# Designing a minibinder for the Lj965 prophage protein, one step at a time

The target is Lj965 prophage protein, from *Leuconostoc*.

Target sequence: MNDFEQYTQDDIDILLASIKNMSSNIPKNIPIFGVEDKNFDLFDKKYLIDYKFSYHRGRIEANRFTILIRFIQHPGHLVRLDVNSGTNHRNPDGSKVGKTHIHFYHSAPEAGINHDKIASPLPKEFANCIDDLTSALETFMNTYVVQEN

Starting binder sequence: RYFSPDTLDGLKILVRMHVNDLDTLEDLEIYAAYARADYEEKPEVLEEFEKLYAEKKAKLEAQ

The two are predicted to dock like this:
């Protein structure tokens, strides 16, 4: 067991941009349709942090999927991209984002609110790549510096 | 084929976060239809989802 660290929001920004090395590689030919449930270990050598890197696509809609990095030692997603999630998202402050949005870890959430509850509109890097899992995955890995072996 | 105990735990966490994102009974029922179809062959994830669904439904009905 390890106690989780208390991150500031500036710390989160640093972690998002830090190199994270995968323990294995993404499959070369991800099918354009069908179930995908993949999970990979990540390690940040600079800050000595372990993560899980995951992508999930259900069998119903090829353009509905989630790509994420989550902490192992404590609750929360560092970043979670939800594409065509089925419902619009309402933040605790009343603001809304669409069915496609991104969650970032927040260092000081309100009591009872998860660190990754708040959703934002997609960063501009994702503007033209969210039609399929492969394109979104490539952009996600480039943006959040997930490096294959 | 990349499925492991860690992957199942990750899916349970994801389902919990997705259910926690829902604000209305209508949205809950929309998500439930997707979850039941998507996790049809993953009984541990479905069991976790159905628990979370019942809890969330009760909370939303109490509002």
């Amino acid at each position: 067991m390890n106690d989780f660290e208390q991150y500031t929001q500036d710390d989160i920004d640093i972690l998002l941009a830090s190199i994270k090395n995968m323990s294995s590689n993404i499959p070369k030919n991800i099918p354009i349709f069908g179930v995908e449930d993949k999970n990979f270990d990540l390690f940040d050598k600079k800050y000595l942090i372990d993560y899980k890197f995951s992508y999930h696509r259900g069998r119903i809609e090829a353009n509905r999927f989630t790509i994420l990095i989550r902490f192992i030692q404590h609750p929360g997603h560092l970043v979670r991209l939800d594409v065509n999630s089925g419902t619009n998202h309402r933040n605790p402050d009343g603001s809304k984002v669409g069915k496609t949005h991104i969650h970032f870890y927040h260092s000081a959430p309100e009591a009872g609110i998860n660190h990754d509850k708040i959703a934002s509109p997609l960063p501009k890097e994702f503007a033209n790549c969210i039609d399929d899992l492969t394109s979104a995955l490539e952009t996600f890995m480039n943006t959040y510096v997930v490096q294959e072996n | 084929r990349y499925f492991s105990p860690d992957t199942l735990d990750g899916l349970k966490i994801l389902v919990r976060m997705h259910v926690n994102d829902l604000d209305t009974l209508e949205d809950l029922e929309i998500y439930a239809a997707y979850a039941r179809a998507d996790y049809e062959e993953k009984p541990e994830v479905l069991e976790e989802f159905e628990k979370l669904y019942a809890e969330k439904k009760a909370k939303l009905e109490a509002q």

Everything below, structures and outcomes alike, is computed rather than measured: the verdicts come from a model's view of the interface.

## Step 1: Y2N/L14M/L22F

The first reference is the starting binder. Tyr2, in a loop, has no steady partner on the target. Leu14, on helix 1, lies against the target's strand residues His56 and Thr66. Leu22, in the loop after that helix, only grazes the target's Thr87. All three change together.

The binder with Y2N/L14M/L22F is predicted to underperform the reference, which stays as it was. The model finds no placement it trusts, so there are no new contacts to read. Nor can the loss be pinned on any one of the three substitutions.

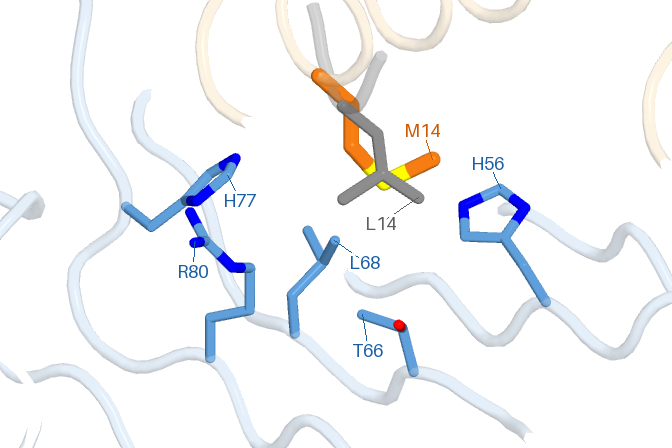
Close-up of L14M, with the old side chain gray, the new one orange and the target's residues, among them His56 and Thr66, blue. These views use one predicted model apiece and draw its polar contacts as dashes; the text counts only contacts that most of the models share.

## Step 2: I30L

Ile30 sits on helix 2 and rests against Thr87 in a target loop. Leucine is the same size and just as greasy, but branches differently.

Carrying I30L, the complex with the target is predicted to be about as stable as the reference, which is kept. Leu30 now only skims the target's Gly86, while the binder's Tyr34 picks up contact with the target's Glu61. One greasy side chain probably does much the same job as the other here.

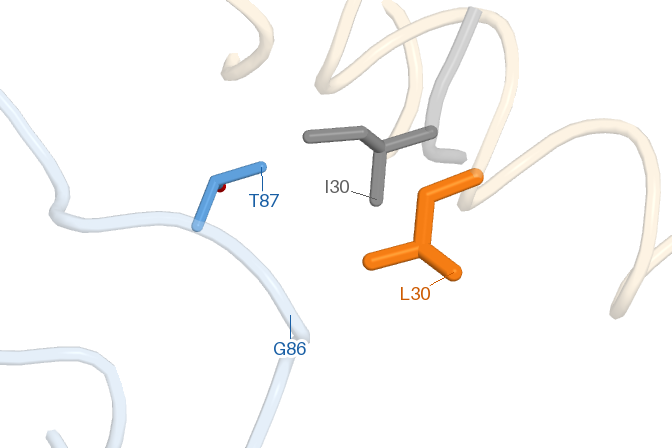
Close-up of I30L beside target residues Gly86 and Thr87.

## Step 3: M17F

Met17, on helix 1, touches the target at a single loop residue, His77. The substitution swaps a flexible chain for a flat aromatic ring.

Model output for M17F: improved binding to the target. The substitution is carried forward. Phe17 keeps His77 and adds the target's Gly76 and Asp116. The likely reason is that the ring covers more of this loop surface than methionine does.

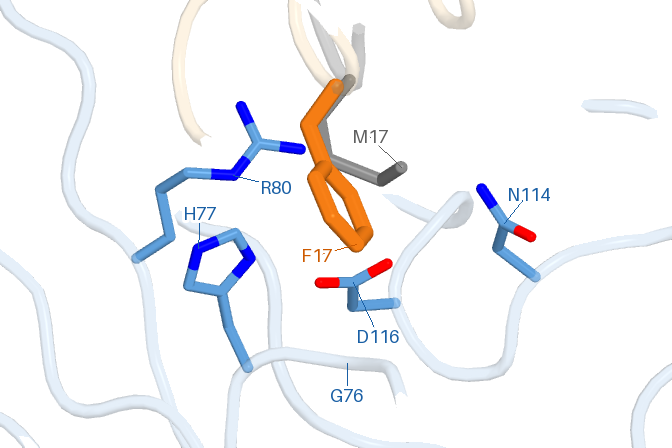
Close-up of M17F among target residues Gly76, His77 and Asp116.

## Step 4: A37Y

Ala37, on helix 2, lies close to a target loop. Its backbone hydrogen-bonds to the target's Arg59, and its small side chain rests against Ile60. Tyrosine puts a large ring in that spot.

The binder with A37Y is predicted to underperform the reference, so alanine stays. Tyr37 still touches Arg59 and Ile60, but the backbone hydrogen bond is gone. The bulky ring may disturb the close approach that alanine allows.

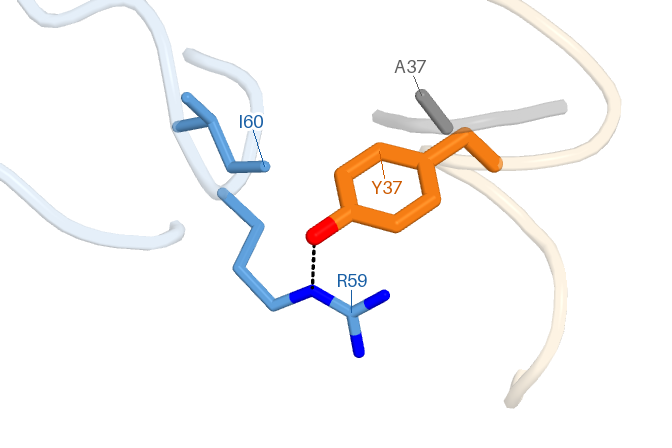
Close-up of A37Y against target residues Arg59 and Ile60.

## Step 5: Y34R

Tyr34, also on helix 2, leans on the target's loop residues Arg64 and Gly86. Arginine replaces the ring with a long, positively charged chain.

Carrying Y34R, the complex with the target is predicted to be about as stable as the reference, which is unchanged. Arg34 forms a salt bridge with the target's Glu61 but also sits near Arg64, a like charge. Ala37 loses its contact with Ile60. The attraction and the repulsion may roughly cancel.

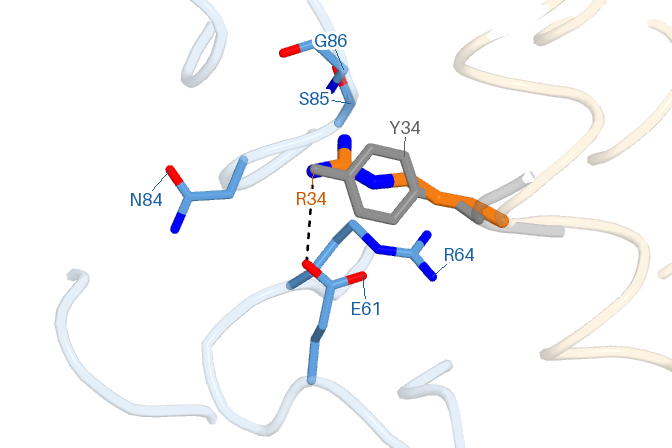
Close-up of Y34R near target residues Glu61, Arg64 and Gly86.

## Step 6: L11R

Leu11, on helix 1, lies against two target strand residues, Asp37 and His56. Arginine brings a positive charge next to the acidic Asp37.

Model output for L11R: binding to the target about unaltered. The reference keeps its leucine. Arg11 makes a salt bridge with Asp37, and its side chain hydrogen-bonds to the target's backbone at Glu36 and Arg57, but the contact with His56 disappears. Polar gains seem to be paid for with lost greasy contact.

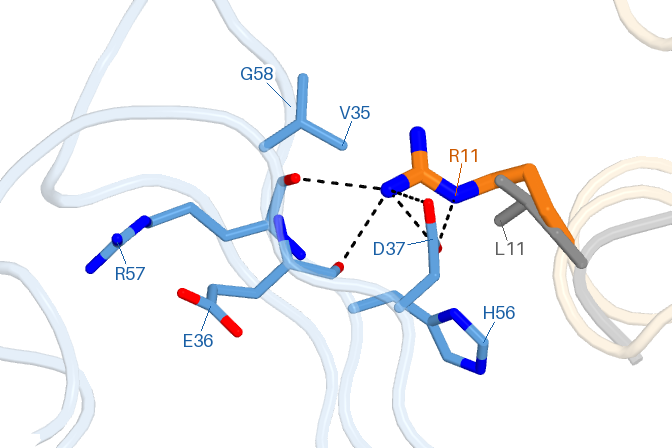
Close-up of L11R near target residues Glu36, Asp37, His56 and Arg57.

## Step 7: Y34G

Position 34 comes up again, with Tyr34 still resting on the target's Arg64 and Gly86. Glycine removes the side chain altogether.

The binder with Y34G is predicted to roughly match the reference, which carries on unchanged. Gly34 hardly meets Arg64, and elsewhere the binder's Asp9 ends up near the target's Asp37, a like charge. Since losing the ring costs so little, tyrosine's contacts here probably contribute little.

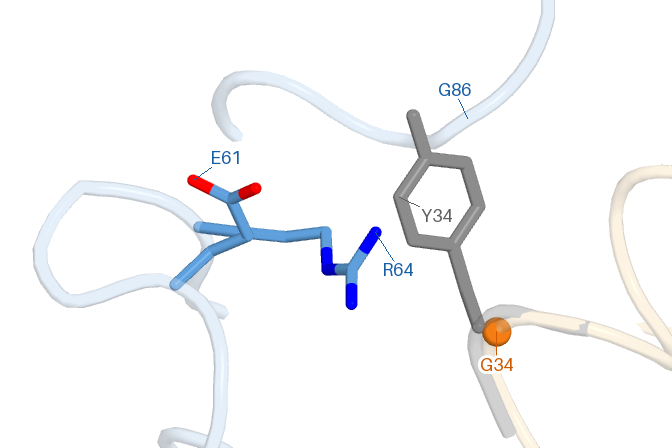
Close-up of Y34G near target residues Glu61, Arg64 and Gly86.

## Step 8: D6E

Asp6, near the start of helix 1, sits against Lys52 on a target strand. Glutamate keeps the negative charge and lengthens the side chain.

Carrying D6E, the complex with the target is predicted to be more stable than the reference, and D6E joins it. The contacts at this position do not explain why: Glu6 touches Lys52 less than Asp6 did. Elsewhere, Tyr34 gains a hydrogen bond to the target's Glu61, while the binder's Glu40 loses its packing against Arg59.

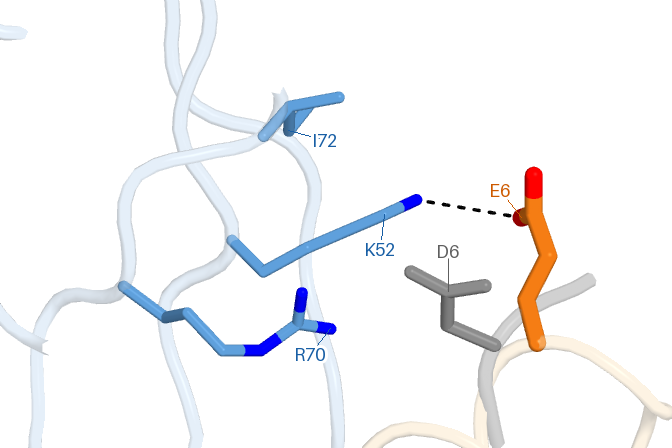
Close-up of D6E near target residues Lys52 and Arg70.

## Step 9: D38N

Asp38, on helix 2, touches the target's Gly58 and forms a salt bridge with Arg64. Asparagine is nearly the same size but carries no charge.

Model output for D38N: impaired binding to the target. Aspartate stays. Asn38 still touches Gly58, and its side chain hydrogen-bonds to the target's backbone at Arg59, but the salt bridge is lost. A neutral side chain cannot replace that charge pairing, which is the likely cost, though several contacts elsewhere fade too.

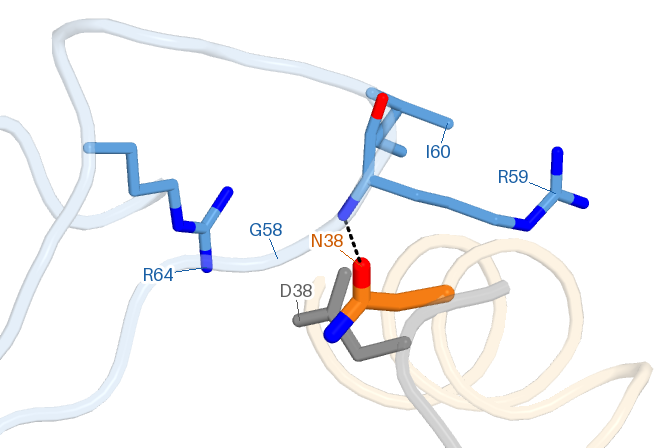
Close-up of D38N near target residues Gly58, Arg59 and Arg64.

## Step 10: F3V/I30L/K42Y

Phe3, in the loop before helix 1, rests on the target's Asp37. Lys42, in the loop after helix 2, touches the same aspartate and forms a salt bridge with it. Ile30 lies against Thr87, as before.

The binder with F3V/I30L/K42Y is predicted to underperform the reference, and none of the three is kept. Val3 has no steady partner. Leu30 keeps Thr87. Tyr42 touches Val35 and Asp37 and hydrogen-bonds to the latter, but has no positive charge to offer it. That loss may matter, though the three changes cannot be separated.

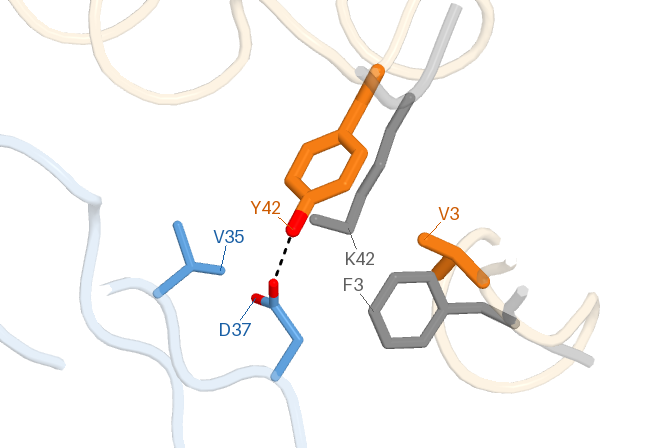
Close-up of K42Y and F3V near target residues Val35 and Asp37.

## Step 11: A37E

Ala37 returns, here resting against the target's Ile60. Glutamate is longer and negatively charged, with the target's Arg59 and Arg64 nearby.

Carrying A37E, the complex with the target is predicted to be about as stable as the reference, which keeps alanine. Glu37 holds on to Ile60 and adds a salt bridge with Arg64. The new charge pairing may simply offset the cost of placing a larger side chain here.

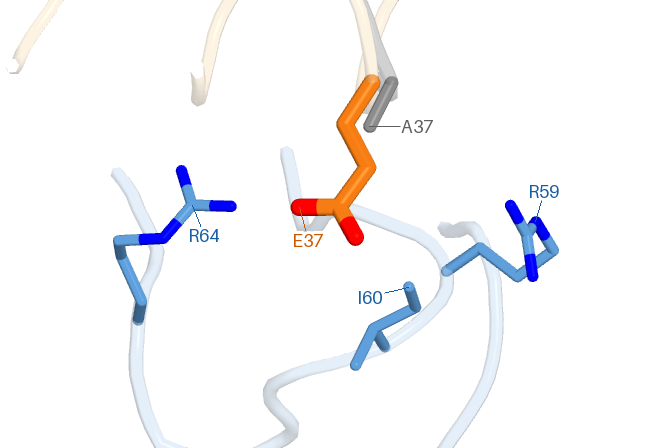
Close-up of A37E near target residues Arg59, Ile60 and Arg64.

## Step 12: G10E

Gly10, on helix 1, has no side chain and only brushes Arg70 on a target strand. Glutamate adds reach and a negative charge close to two basic target residues, Lys52 and Arg70.

Model output for G10E: greatly improved binding to the target. It becomes part of the reference. Glu10 forms a salt bridge with Arg70 and lies against Asn39 and Lys52, and the neighboring Thr7 gains a hydrogen bond to Asn39. An acid facing basic residues is the likely reason, and the gain comes despite a few contacts lost elsewhere.

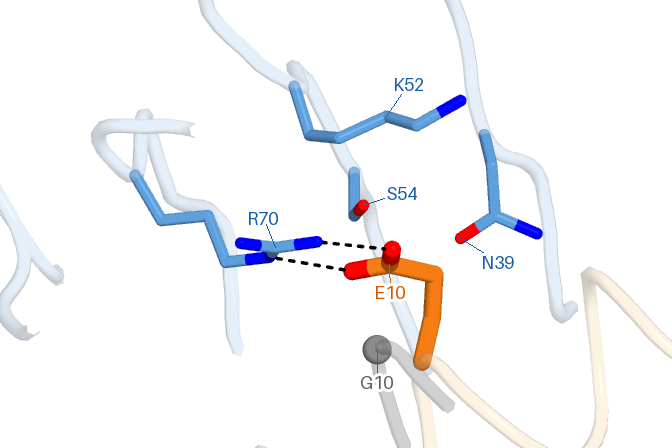
Close-up of G10E among target residues Asn39, Lys52 and Arg70.

## Step 13: D27A

Asp27, on helix 2, rests against the target's Thr87. Alanine is smaller and uncharged.

The binder with D27A is predicted to roughly match the reference, which is retained. Ala27 still touches Thr87. The acid's charge has no partner on the target, so removing it probably costs little.

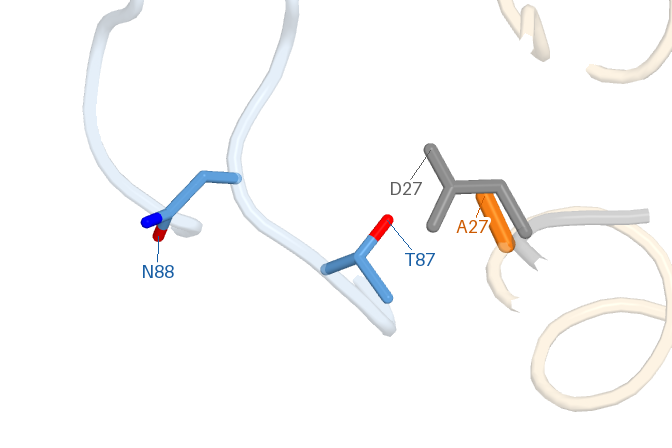
Close-up of D27A near target residues Thr87 and Asn88.

## Step 14: K42E

Lys42 still holds its salt bridge with the target's Asp37. Glutamate reverses the charge.

Carrying K42E, the complex with the target is predicted to be less stable than the reference, so lysine remains. Glu42 has no steady contact with the target. Two negative charges repel, which probably explains why the pairing is lost with nothing in its place.

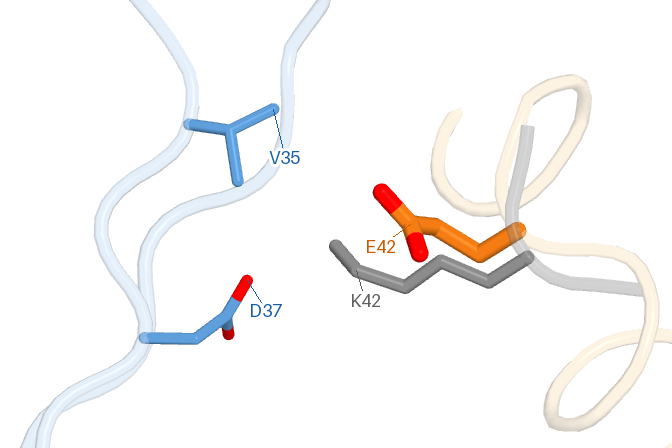
Close-up of K42E near target residues Val35 and Asp37.

## Step 15: L11F/D27T/D38S

Three positions change at once. Leu11 rests on the target's Asp37 and His56, Asp27 on Thr87, and Asp38 forms its salt bridge with Arg64.

Model output for L11F/D27T/D38S: severely impaired binding to the target. The reference stands. The model cannot settle on a credible placement, so no contacts can be compared. Ser38 cannot form the salt bridge, which agrees with D38N, but the shares of the three substitutions remain unknown.

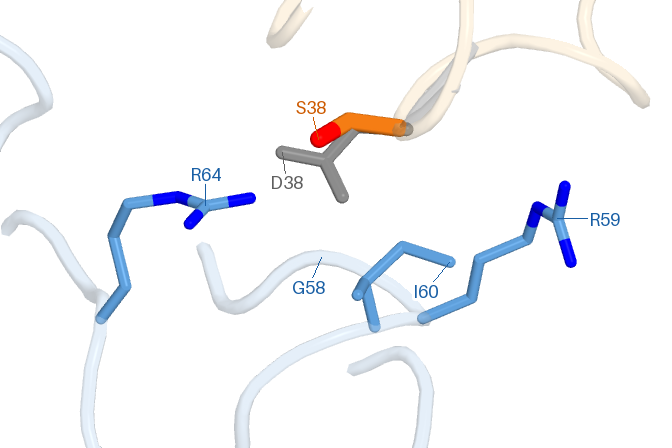
Close-up of D38S, with the variant laid onto the earlier design's pose, near target residues Gly58, Arg59 and Arg64.

## Step 16: F3W/Y34L/E47K

Phe3 has no steady partner in the current reference. Tyr34 rests on the target's Arg64 and Gly86. Glu47, on helix 3, does not touch the target.

The binder with F3W/Y34L/E47K is predicted to outbind the reference, and all three substitutions are carried forward. Trp3 reaches Val35 in a target loop, Leu34 keeps Arg64 but drops Gly86, and Lys47 still touches nothing. The larger aromatic at position 3 may help, but the credit cannot be divided.

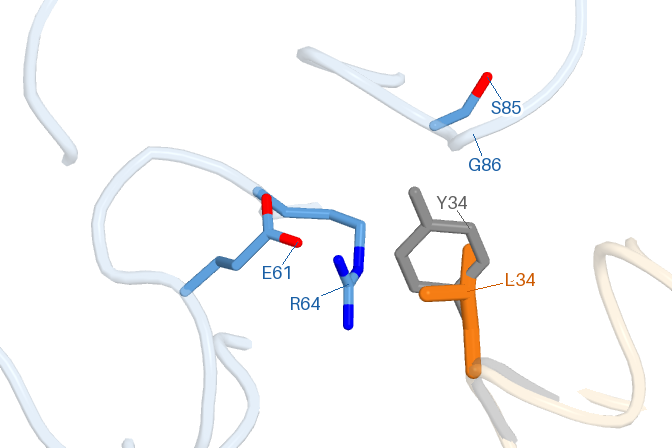
Close-up of Y34L near target residues Glu61, Arg64 and Gly86.

## Step 17: A37D

Ala37 again has its backbone hydrogen bond to the target's Arg59 and its contact with Ile60. Aspartate is a shorter acid than the glutamate tried earlier.

Carrying A37D, the complex with the target is predicted to be far less stable than the reference, which keeps alanine. Asp37 now forms salt bridges with the target's Arg80 and Lys117, close to the like-charged Asp82, and its contacts with Arg59 and Ile60 are gone. With such different partners, the binder has probably shifted on the target. Negative charge alone cannot be the fault, since glutamate is tolerated.

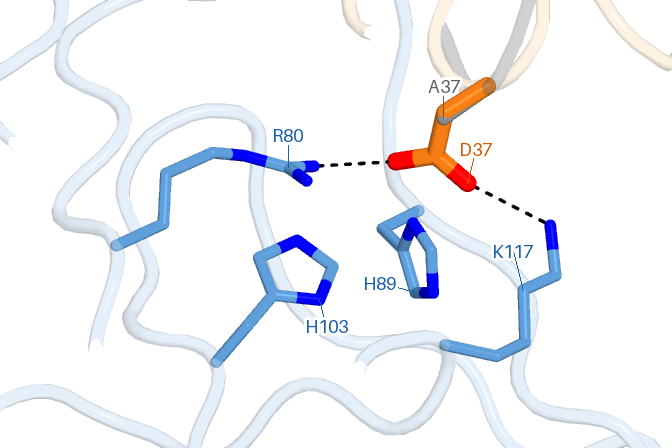
Close-up of A37D, with the old binder laid onto the new pose, near target residues Arg80 and Lys117.

## The best design

The best design is the reference after F3W/Y34L/E47K. It differs from the starting binder by F3W, D6E, G10E, M17F, Y34L and E47K, and is predicted to bind far better.

Final binder sequence: RYWSPETLDELKILVRFHVNDLDTLEDLEIYAALARADYEEKPEVLKEFEKLYAEKKAKLEAQ

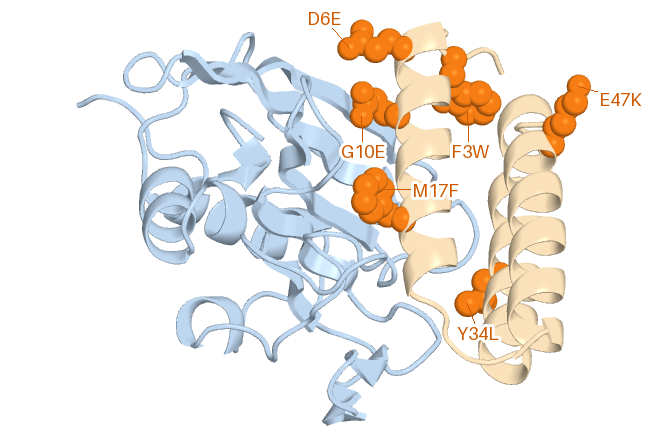
The whole final complex, with the target pale blue, the binder pale orange and the side chains that differ from the start shown as orange spheres.

## What this target wants from a binder

The predictions favor acids on the binder facing the target's basic patches. Position 10 is the clearest case: glutamate there meets Lys52 and Arg70, with the largest predicted gain of any step. Position 6 favors glutamate over aspartate, for reasons the contacts leave open. Position 38 favors aspartate, opposite Arg64; losing its charge is predicted to hurt. Position 42 needs the opposite, a positive lysine for Asp37, and an acid there is best avoided.

Position 17 favors an aromatic ring against the loop around His77. Tryptophan at position 3 looks promising, but it was only tested alongside other changes.

Position 37 is best kept small. Alanine fits close to Arg59 and Ile60; glutamate is tolerated, tyrosine is not favored, and aspartate is predicted to be badly disruptive.

Other sites are more forgiving. Position 34 accepts arginine or glycine with little predicted change, position 30 takes leucine in place of isoleucine, and position 27 does not need its acid. Position 11 accepts leucine or arginine, while phenylalanine there, like methionine at position 14, appeared only in combinations that failed in the model, so neither can be judged alone.